# Nanobody design against a Brochothrix thermosphacta NifU family protein

The target was a NifU family protein from Brochothrix thermosphacta.

Target sequence: MKKGILFERQVGKVSQEEQIEIERTLDKLRPYLLKDGGNCEFVDFQNGIVEVRLLGACATCPSSDFTLTASIEQRLLDTLPYIKGVKQVF

Starting nanobody, numbered sequentially along the chain: QVQLVESGGGSVQAGGSLRLSCAASGSTISDYIMAWFRQAPGKGREGVAVIGRDKFYRDAVKGRFTISQDNAKNTLYLQMNSLKPEDTAMYYCAARGPSRELITFLHPDYYDYWGQGTQVTVSS

Folding the sequences together gives this model.
């Protein structure tokens, strides 16, 4: 069975407004990430946790993962009151 | 399993310095991710500095505060320089157990062990 053009979410809910706000906040960080040879992308948001994927040179460095994830987390927590944290997914 | 006791708080004028200590017992702090949190009146607890495999500082304190630990004394420290009135808060030492999962470091819900807190008051 092939997926159609429209893929609907079956469980959990990410409002369009929440996703837009989260991605806008991540976009503000992206120039700094790109300078270091890295990037991040939004994956999902559930139960107050934003799931991100770290990309590029920073994705494989354990020290970079710690510092980078915490920097993303700080910006999201300070900007969006409904966020509880950030989790890296692979 | 680990007990945490903060000390070193007090009142200081703006521009001053304080050194907070967090003495741990029951377990070795090198096995944990350790952090300092603070809570100003009417606000939630916010992460200030985290030490694990590396160090992280929230932007408002970067360059002014230094987190460190002395494993021989089983003690976590926060050196606070160039203090501002907006640094006034109750400061808490917190620990979370090791985890393979890279999960949030700055939200209080993910820390299992807490001290009672030490008050820092910065007057202008």
């Amino acid at each position: 069975m092939k997926k159609g053009i429209l893929f609907e979410r079956q469980v959990g809910k990410v409002s369009q407004e929440e996703q837009i706000e989260i991605e806008r906040t991540l976009d503000k960080l992206r120039p700094y990430l790109l300078k270091d040879g890295g990037n991040c992308e939004f994956v999902d948001f559930q139960n107050g946790i934003v799931e991100v994927r770290l990309l590029g040179a920073c994705a494989t460095c354990p020290s970079s993962d710690f510092t980078l994830t915490a920097s993303i987390e700080q910006r999201l927590l300070d900007t969006l009151p409904y966020i509880k944290g950030v989790k890296q997914v692979f | 399993q680990v007990q945490l006791v903060e000390s070193g708080g007090g009142s200081v004028q703006a521009g001053g310095s304080l050194r907070l200590s967090c003495a741990a017992s029951g377990s070795t702090i090198s096995d944990y991710i350790m952090a300092w949190f603070r809570q100003a009146p009417g606000k939630g607890r916010e992460g200030v500095a985290v030490i694990g495999r590396d160090k992280f500082y929230r932007d408002a304190v970067k360059g002014r505060f230094t987190i460190s630990q002395d494993n021989a004394k089983n003690t976590l420290y926060l050196q606070m320089n160039s203090l501002k009135p907006e640094d006034t808060a109750m400061y808490y030492c917190a620990a979370r157990g090791p985890s393979r999962e890279l999960i949030t470091f700055l939200h209080p819900d993910y820390y299992d062990y807490w001290g009672q807190g030490t008050q820092v008051t910065v007057s202008s």

Every binding verdict here rests on predicted structures, so structures and outcomes alike were computed rather than measured.

## CDR2 and the target helix

Step 1. With F56T in place, the target was predicted to be engaged far worse than by the running best, here the starting design. In the binder's CDR2, F56 had rested against the target's helical residues A70, S71 and Q74. With threonine, no reliable pose emerged. A small polar side chain probably could not cover the surface that the aromatic ring had covered, and F56 stayed.

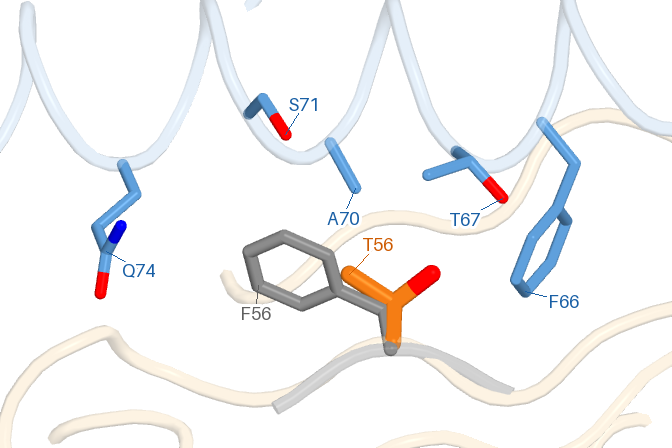
Close-up of F56T laid onto the earlier design's pose near target F66, T67, A70, S71 and Q74, with the old side chain gray, the new one orange and target residues blue. Only one of the repeated predictions is pictured each time, with dashes for its possible hydrogen bonds; a bond that most other predictions lack is treated as absent in the text.

Step 2. G52Y+K55V was modeled next, and it appeared to enhance binding. In CDR2, G52 had only grazed the target's F66, whereas Y52 packed against it, and the binder's F56 now reached F66 too. V55, like the lysine before it, only brushed target F66 and T67. Surrounding a target phenylalanine with aromatic rings is a plausible way to bury hydrophobic surface, but this step could not divide the credit between the replacements. Both entered the running best.

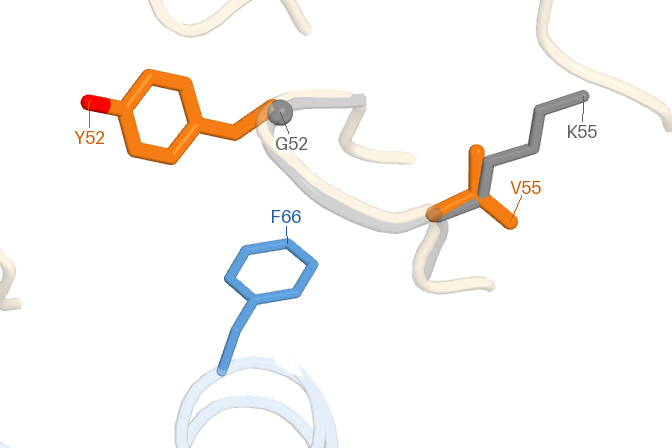
Close-up of G52Y+K55V beside target F66.

Step 3. The R53I+F56I variant was built from the running best, and it was predicted to be much the weaker binder. In CDR2, R53 had scarcely touched the target's P62, while F56 had covered target F66, A70, S71 and Q74. The variant could not be placed with confidence and was dropped. Neither replacement was isolated, but step 1 made the lost ring the likelier cause: isoleucine is hydrophobic, yet has no broad, flat face.

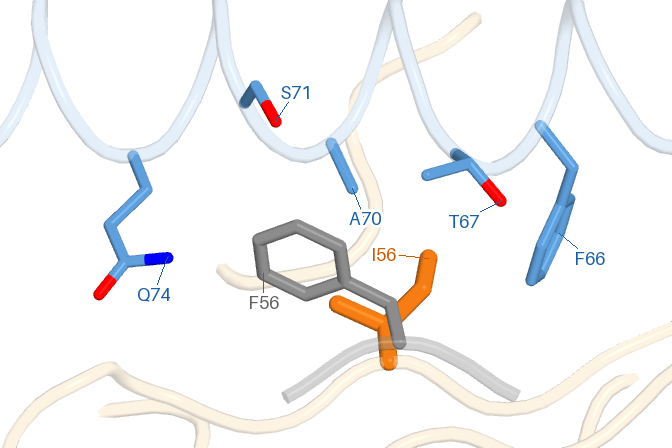
Close-up of F56I with target F66, T67, A70, S71 and Q74.

Step 4. Under R53S, predicted binding was better. The binder's arginine had made only glancing contact with target P62, and serine made similarly faint contact with target F66, so the contacts did not explain the gain. Removing a long, charged side chain that had no firm partner may have helped the loop settle. S53 was carried forward.

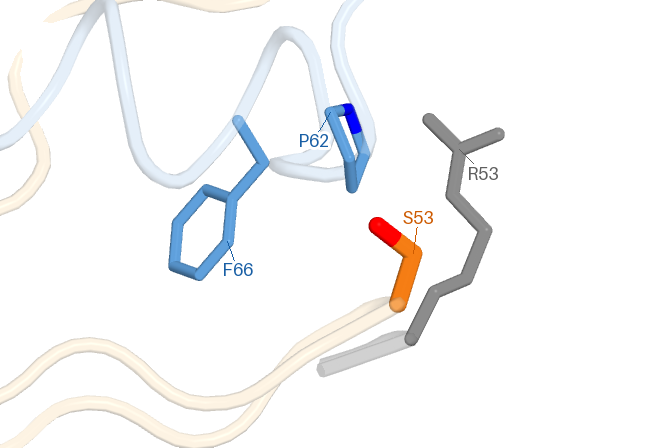
Close-up of R53S near target P62 and F66.

## CDR3 and CDR2 around the target's F66

Step 5. With R96Q in place, the modeled binder engaged the target better than the running best did. Position 96 lies near the start of CDR3, and neither arginine nor glutamine made lasting contact with the target. Any benefit was presumably indirect, through loop shape or the removal of a positive charge. Q96 joined the running best.

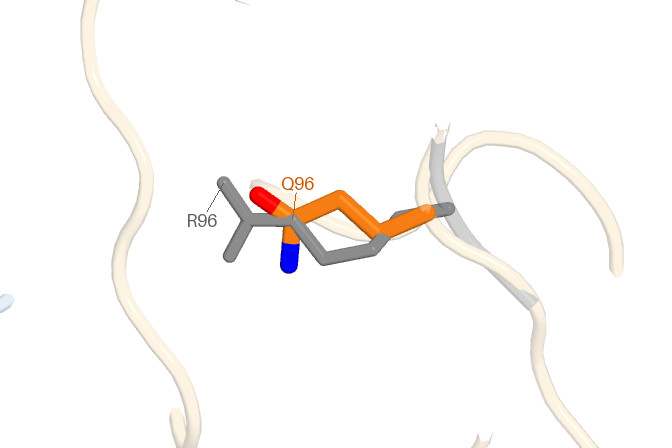
Close-up of R96Q, with no target residue near enough to be drawn.

Step 6. The next model carried D54M, which appeared to impair binding severely. In CDR2, D54 had packed against target F66 and T67. Methionine kept F66 but exchanged T67 for target S63. A greasier side chain might seem a natural partner for phenylalanine, but this position may need aspartate's short reach or its polarity, which often helps hold a tight turn. D54 was retained.

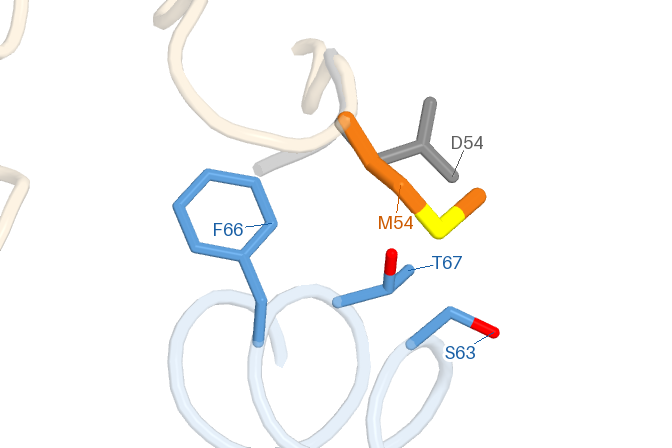
Close-up of D54M with target S63, F66 and T67.

Step 7. The F105Y variant was built from the running best and was predicted to be neither clearly stronger nor weaker. In CDR3, F105 had packed on target F66 and hydrogen-bonded through its backbone to target E73. Tyrosine preserved both interactions and also reached target T69 and A70. The ring and backbone presumably did the useful work, with the hydroxyl merely tolerated, and F105 stayed.

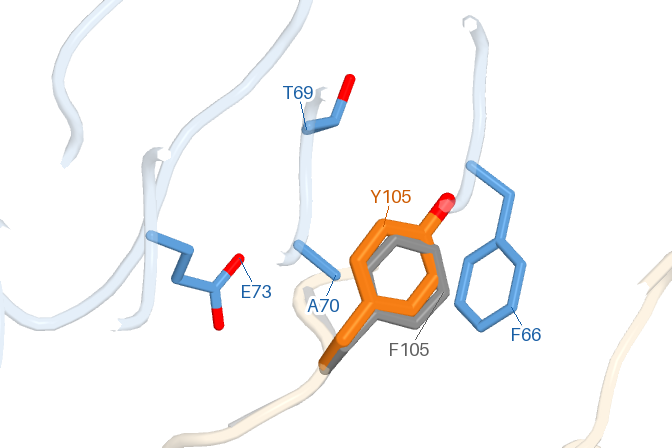
Close-up of F105Y with target F66, T69, A70 and E73.

Step 8. Under F56P, computed binding was far worse. Where the binder's phenylalanine had spanned target F66, A70, S71 and Q74, proline left no dependable pose to inspect. Proline restricts the backbone, but threonine had fared badly too, so the simplest inference was again the missing aromatic surface. The variant was discarded.

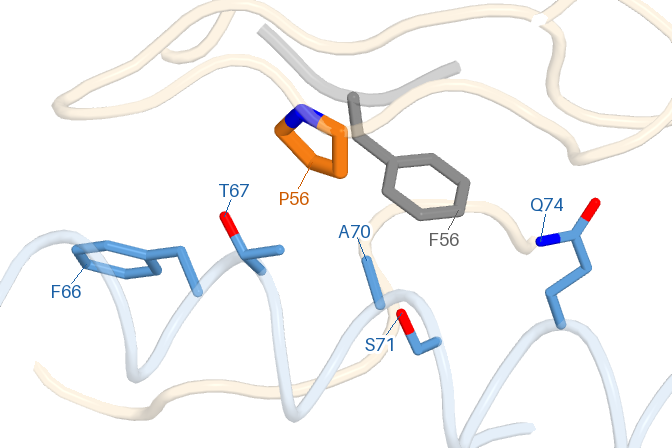
Close-up of F56P with target F66, T67, A70, S71 and Q74.

## CDR3 between the helix and the strands

Step 9. With L106V in place, the target was predicted to be engaged worse than by the running best. The binder's L106 had packed on target E73 and Q74, with a backbone hydrogen bond to E73. Valine kept the packing and added target A70, but lost that bond.

Elsewhere, the binder's D54 and V55 formed hydrogen bonds to target T67, and its D59 formed a salt bridge with target R75. Meanwhile, packing was lost between binder D54 and target T67, binder D59 and target Q74, and binder L102 and target K87. Valine branches right next to the backbone, which may have shifted how the loops sat. L106 was kept.

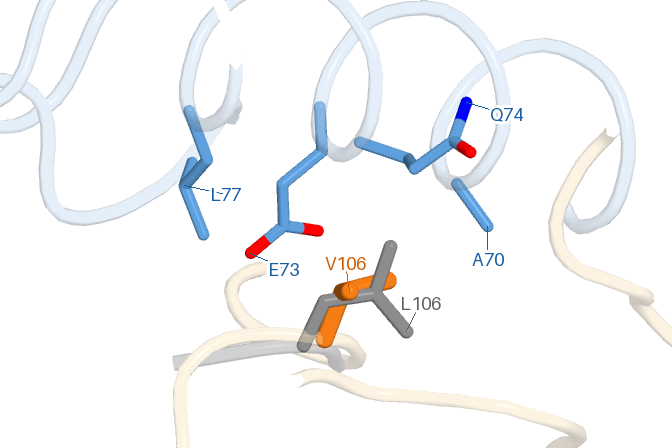
Close-up of L106V with target A70, E73, Q74 and L77.

Step 10. T104A was modeled, and it appeared to impair binding. The binder's threonine had lain against G85 in a target strand. Alanine gave up that packing and made a backbone-to-backbone hydrogen bond with target V86.

The binder's E101 gained a salt bridge with target K87, and its I103 took over from L102 in packing on target I49 and K87. Binder D54 also lost its packing on target F66. Glycine has no side chain, so threonine may have filled a shallow space that alanine could not. T104 stayed.

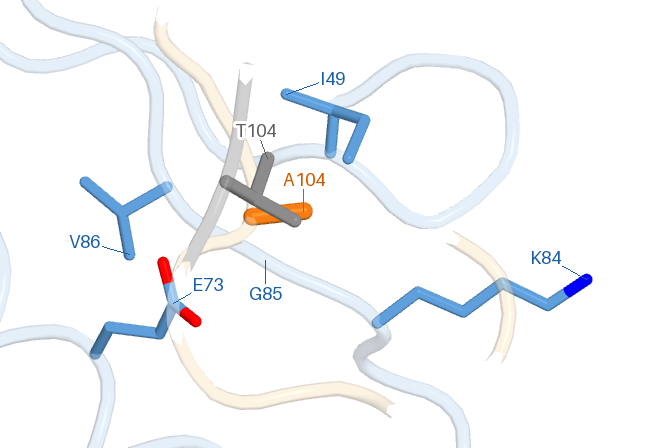
Close-up of T104A with target I49, E73, K84, G85 and V86.

Step 11. The Y110H variant, made from the running best, was predicted to bind about equally well. In CDR3, Y110 had packed on the target's I49, whereas the smaller, more polar histidine only skimmed target I49 and K84. That packing therefore seemed to contribute little, although with no gain from the replacement, Y110 remained.

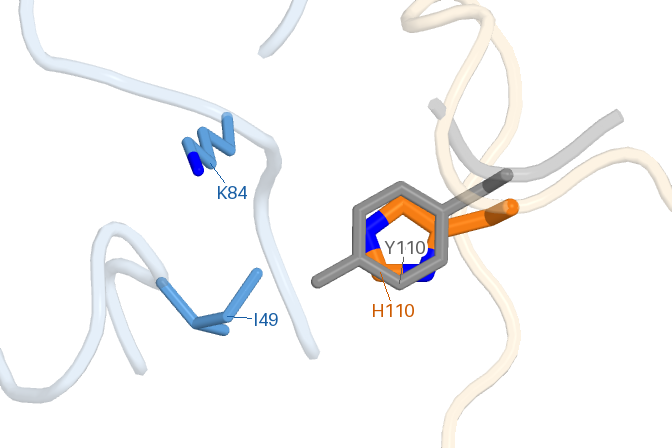
Close-up of Y110H near target I49 and K84.

Step 12. Under D109P, predicted binding was much worse. The binder's D109 had formed a salt bridge with K84 in a target loop, and proline made no persistent contact. Binder H107 left target L77, packed on target G85 and hydrogen-bonded to the backbone of target K84. The binder's F105 gained target T69, but its L102 lost target I49 and its T104 lost target G85.

Losing the charge pair was a likely cause, though proline could also have distorted CDR3, and this step could not separate the two effects. D109 was retained.

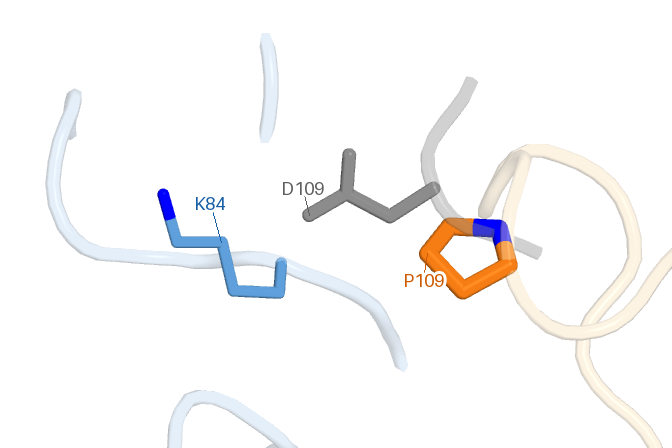
Close-up of D109P beside target K84.

## The strand contacts and the helix face

Step 13. With V55K+L102M in place, the modeled binder engaged the target about as well as the running best did. The restored lysine in CDR2 brushed target F66 and T67 just as valine had. In CDR3, L102 had packed on target I49 and K87, while methionine kept only K87. Both positions seemed tolerant, unless their effects canceled, which hinted that Y52 had mattered more than V55 in step 2.

The binder's D54 also traded target T67 for S63, so that same shift alone probably did not explain step 6. Neither replacement was adopted.

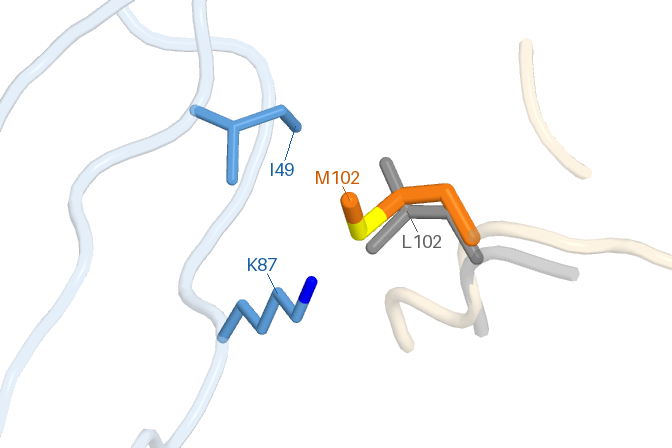
Close-up of L102M with target I49 and K87.

Step 14. When T104Y was modeled, it appeared to impair binding greatly. Tyrosine kept the threonine's contact with target G85 and extended to target I49, but the binder's L102 and Y110 both lost their packing on I49. The large ring may have crowded out its neighbors. Together with the alanine result, this suggested a space suited to a side chain of about threonine's size, and T104 stayed.

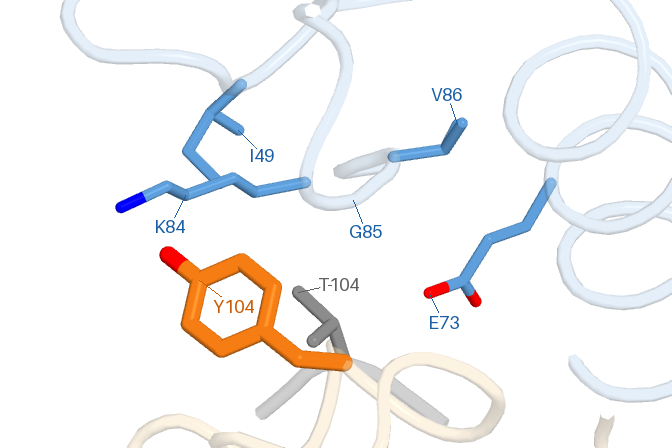
Close-up of T104Y with target I49, E73, K84, G85 and V86.

Step 15. The D59E variant was built from the running best and was expected to be neither noticeably stronger nor weaker. The binder's D59, in CDR2, had packed on target Q74 and hydrogen-bonded to it through both side chain and backbone. The longer glutamate kept only the backbone bond. The side-chain contacts thus seemed dispensable, at least with the negative charge preserved, but D59 remained.

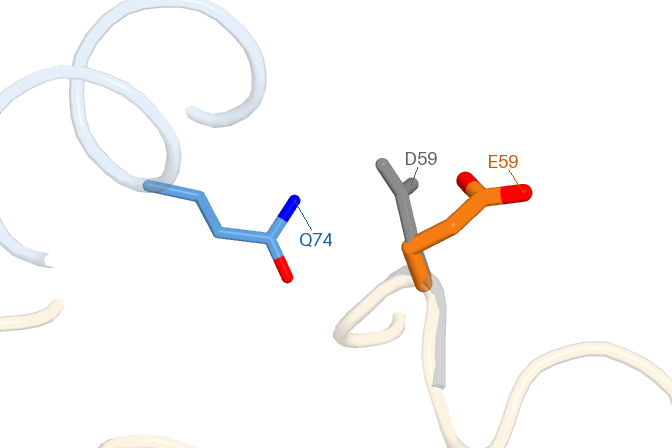
Close-up of D59E beside target Q74.

Step 16. Under L106I, computed binding was far worse. Isoleucine preserved leucine's packing on target E73 and Q74 and the backbone bond to E73, and it added target A70 and L77. Elsewhere, binder D54 exchanged packing on target T67 for a hydrogen bond, and binder D59 gained a salt bridge with target R75. The binder's L102 left target I49 and K87, while its I103 moved onto I49.

Since the E73 bond survived here, its loss could not explain both results at position 106. Valine and isoleucine both branch beside the backbone, and both loosened binder L102, so a change in the seating of CDR3 was the better inference. The contacts did not show why isoleucine cost more. L106 was kept.

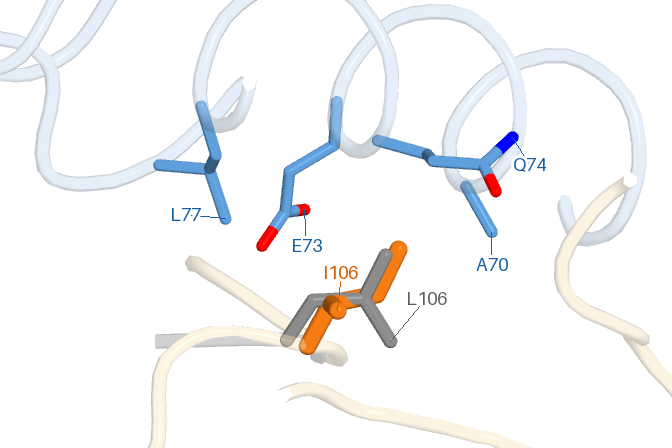
Close-up of L106I with target A70, E73, Q74 and L77.

Step 17. With F56T in place, this time in the updated binder, the target was predicted to be engaged far worse than by the running best. The binder's F56 had covered target F66, A70, S71 and Q74, and threonine again yielded no trustworthy pose. The replacements accumulated since step 1 apparently could not make up for the ring, so F56 stayed.

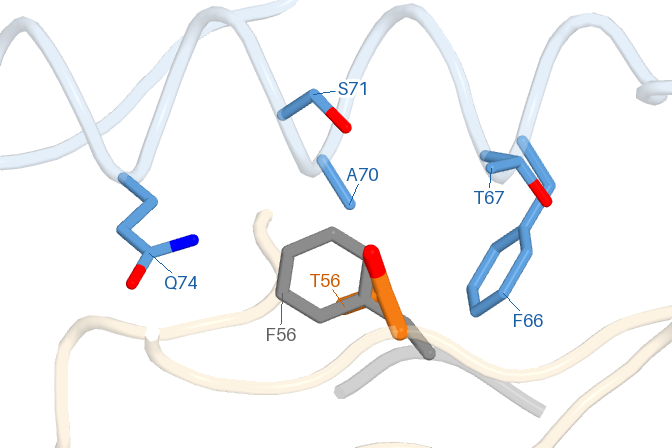
Close-up of F56T with target F66, T67, A70, S71 and Q74.

## The whole interface

The best design overall came from step 5 and carried G52Y+R53S+K55V+R96Q. It was predicted to bind far better than the starting nanobody, although confidence in its modeled interface was only moderate.

Final sequence: QVQLVESGGGSVQAGGSLRLSCAASGSTISDYIMAWFRQAPGKGREGVAVIYSDVFYRDAVKGRFTISQDNAKNTLYLQMNSLKPEDTAMYYCAAQGPSRELITFLHPDYYDYWGQGTQVTVSS

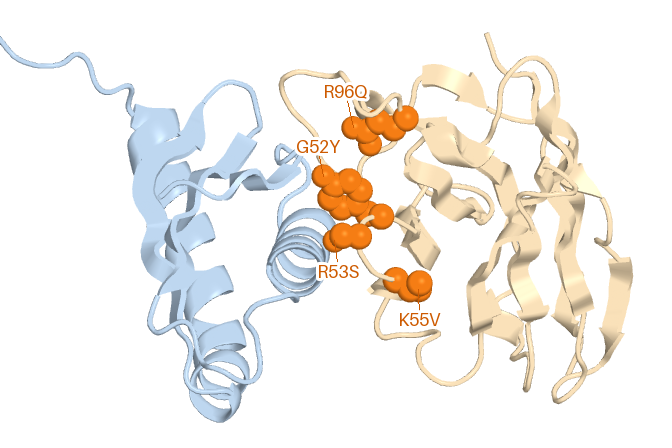
The whole final complex, with the target pale blue, the binder pale orange and the side chains that differ from the start as orange spheres.

Along the target helix, the predictions favored hydrophobic cover around F66 from binder V50, Y52, F56 and F105. F56, which also spanned target A70, S71 and Q74, looked the most essential, while position 105 accepted phenylalanine or tyrosine. Nearby, they favored aspartate at binder position 54 and leucine at 106, the latter against target E73 and Q74.

Toward the target's strands and loop, they favored threonine at binder position 104 against target G85, and aspartate at 109 opposite target K84. Serine at binder position 53 and glutamine at 96 were preferred to arginine, for reasons the contacts left open. Binder positions 55, 59, 102 and 110 seemed more forgiving. Target D78 formed a salt bridge with binder R58 and lay near the like charge of framework E46, but neither position was tested.

The predictions argued against removing the ring at binder position 56, placing methionine at 54, shrinking or greatly enlarging 104, branching beside the backbone at 106, and putting proline at 109. Above all, they favored side chains that fitted without displacing their neighbors, since extra contacts alone often brought no predicted gain.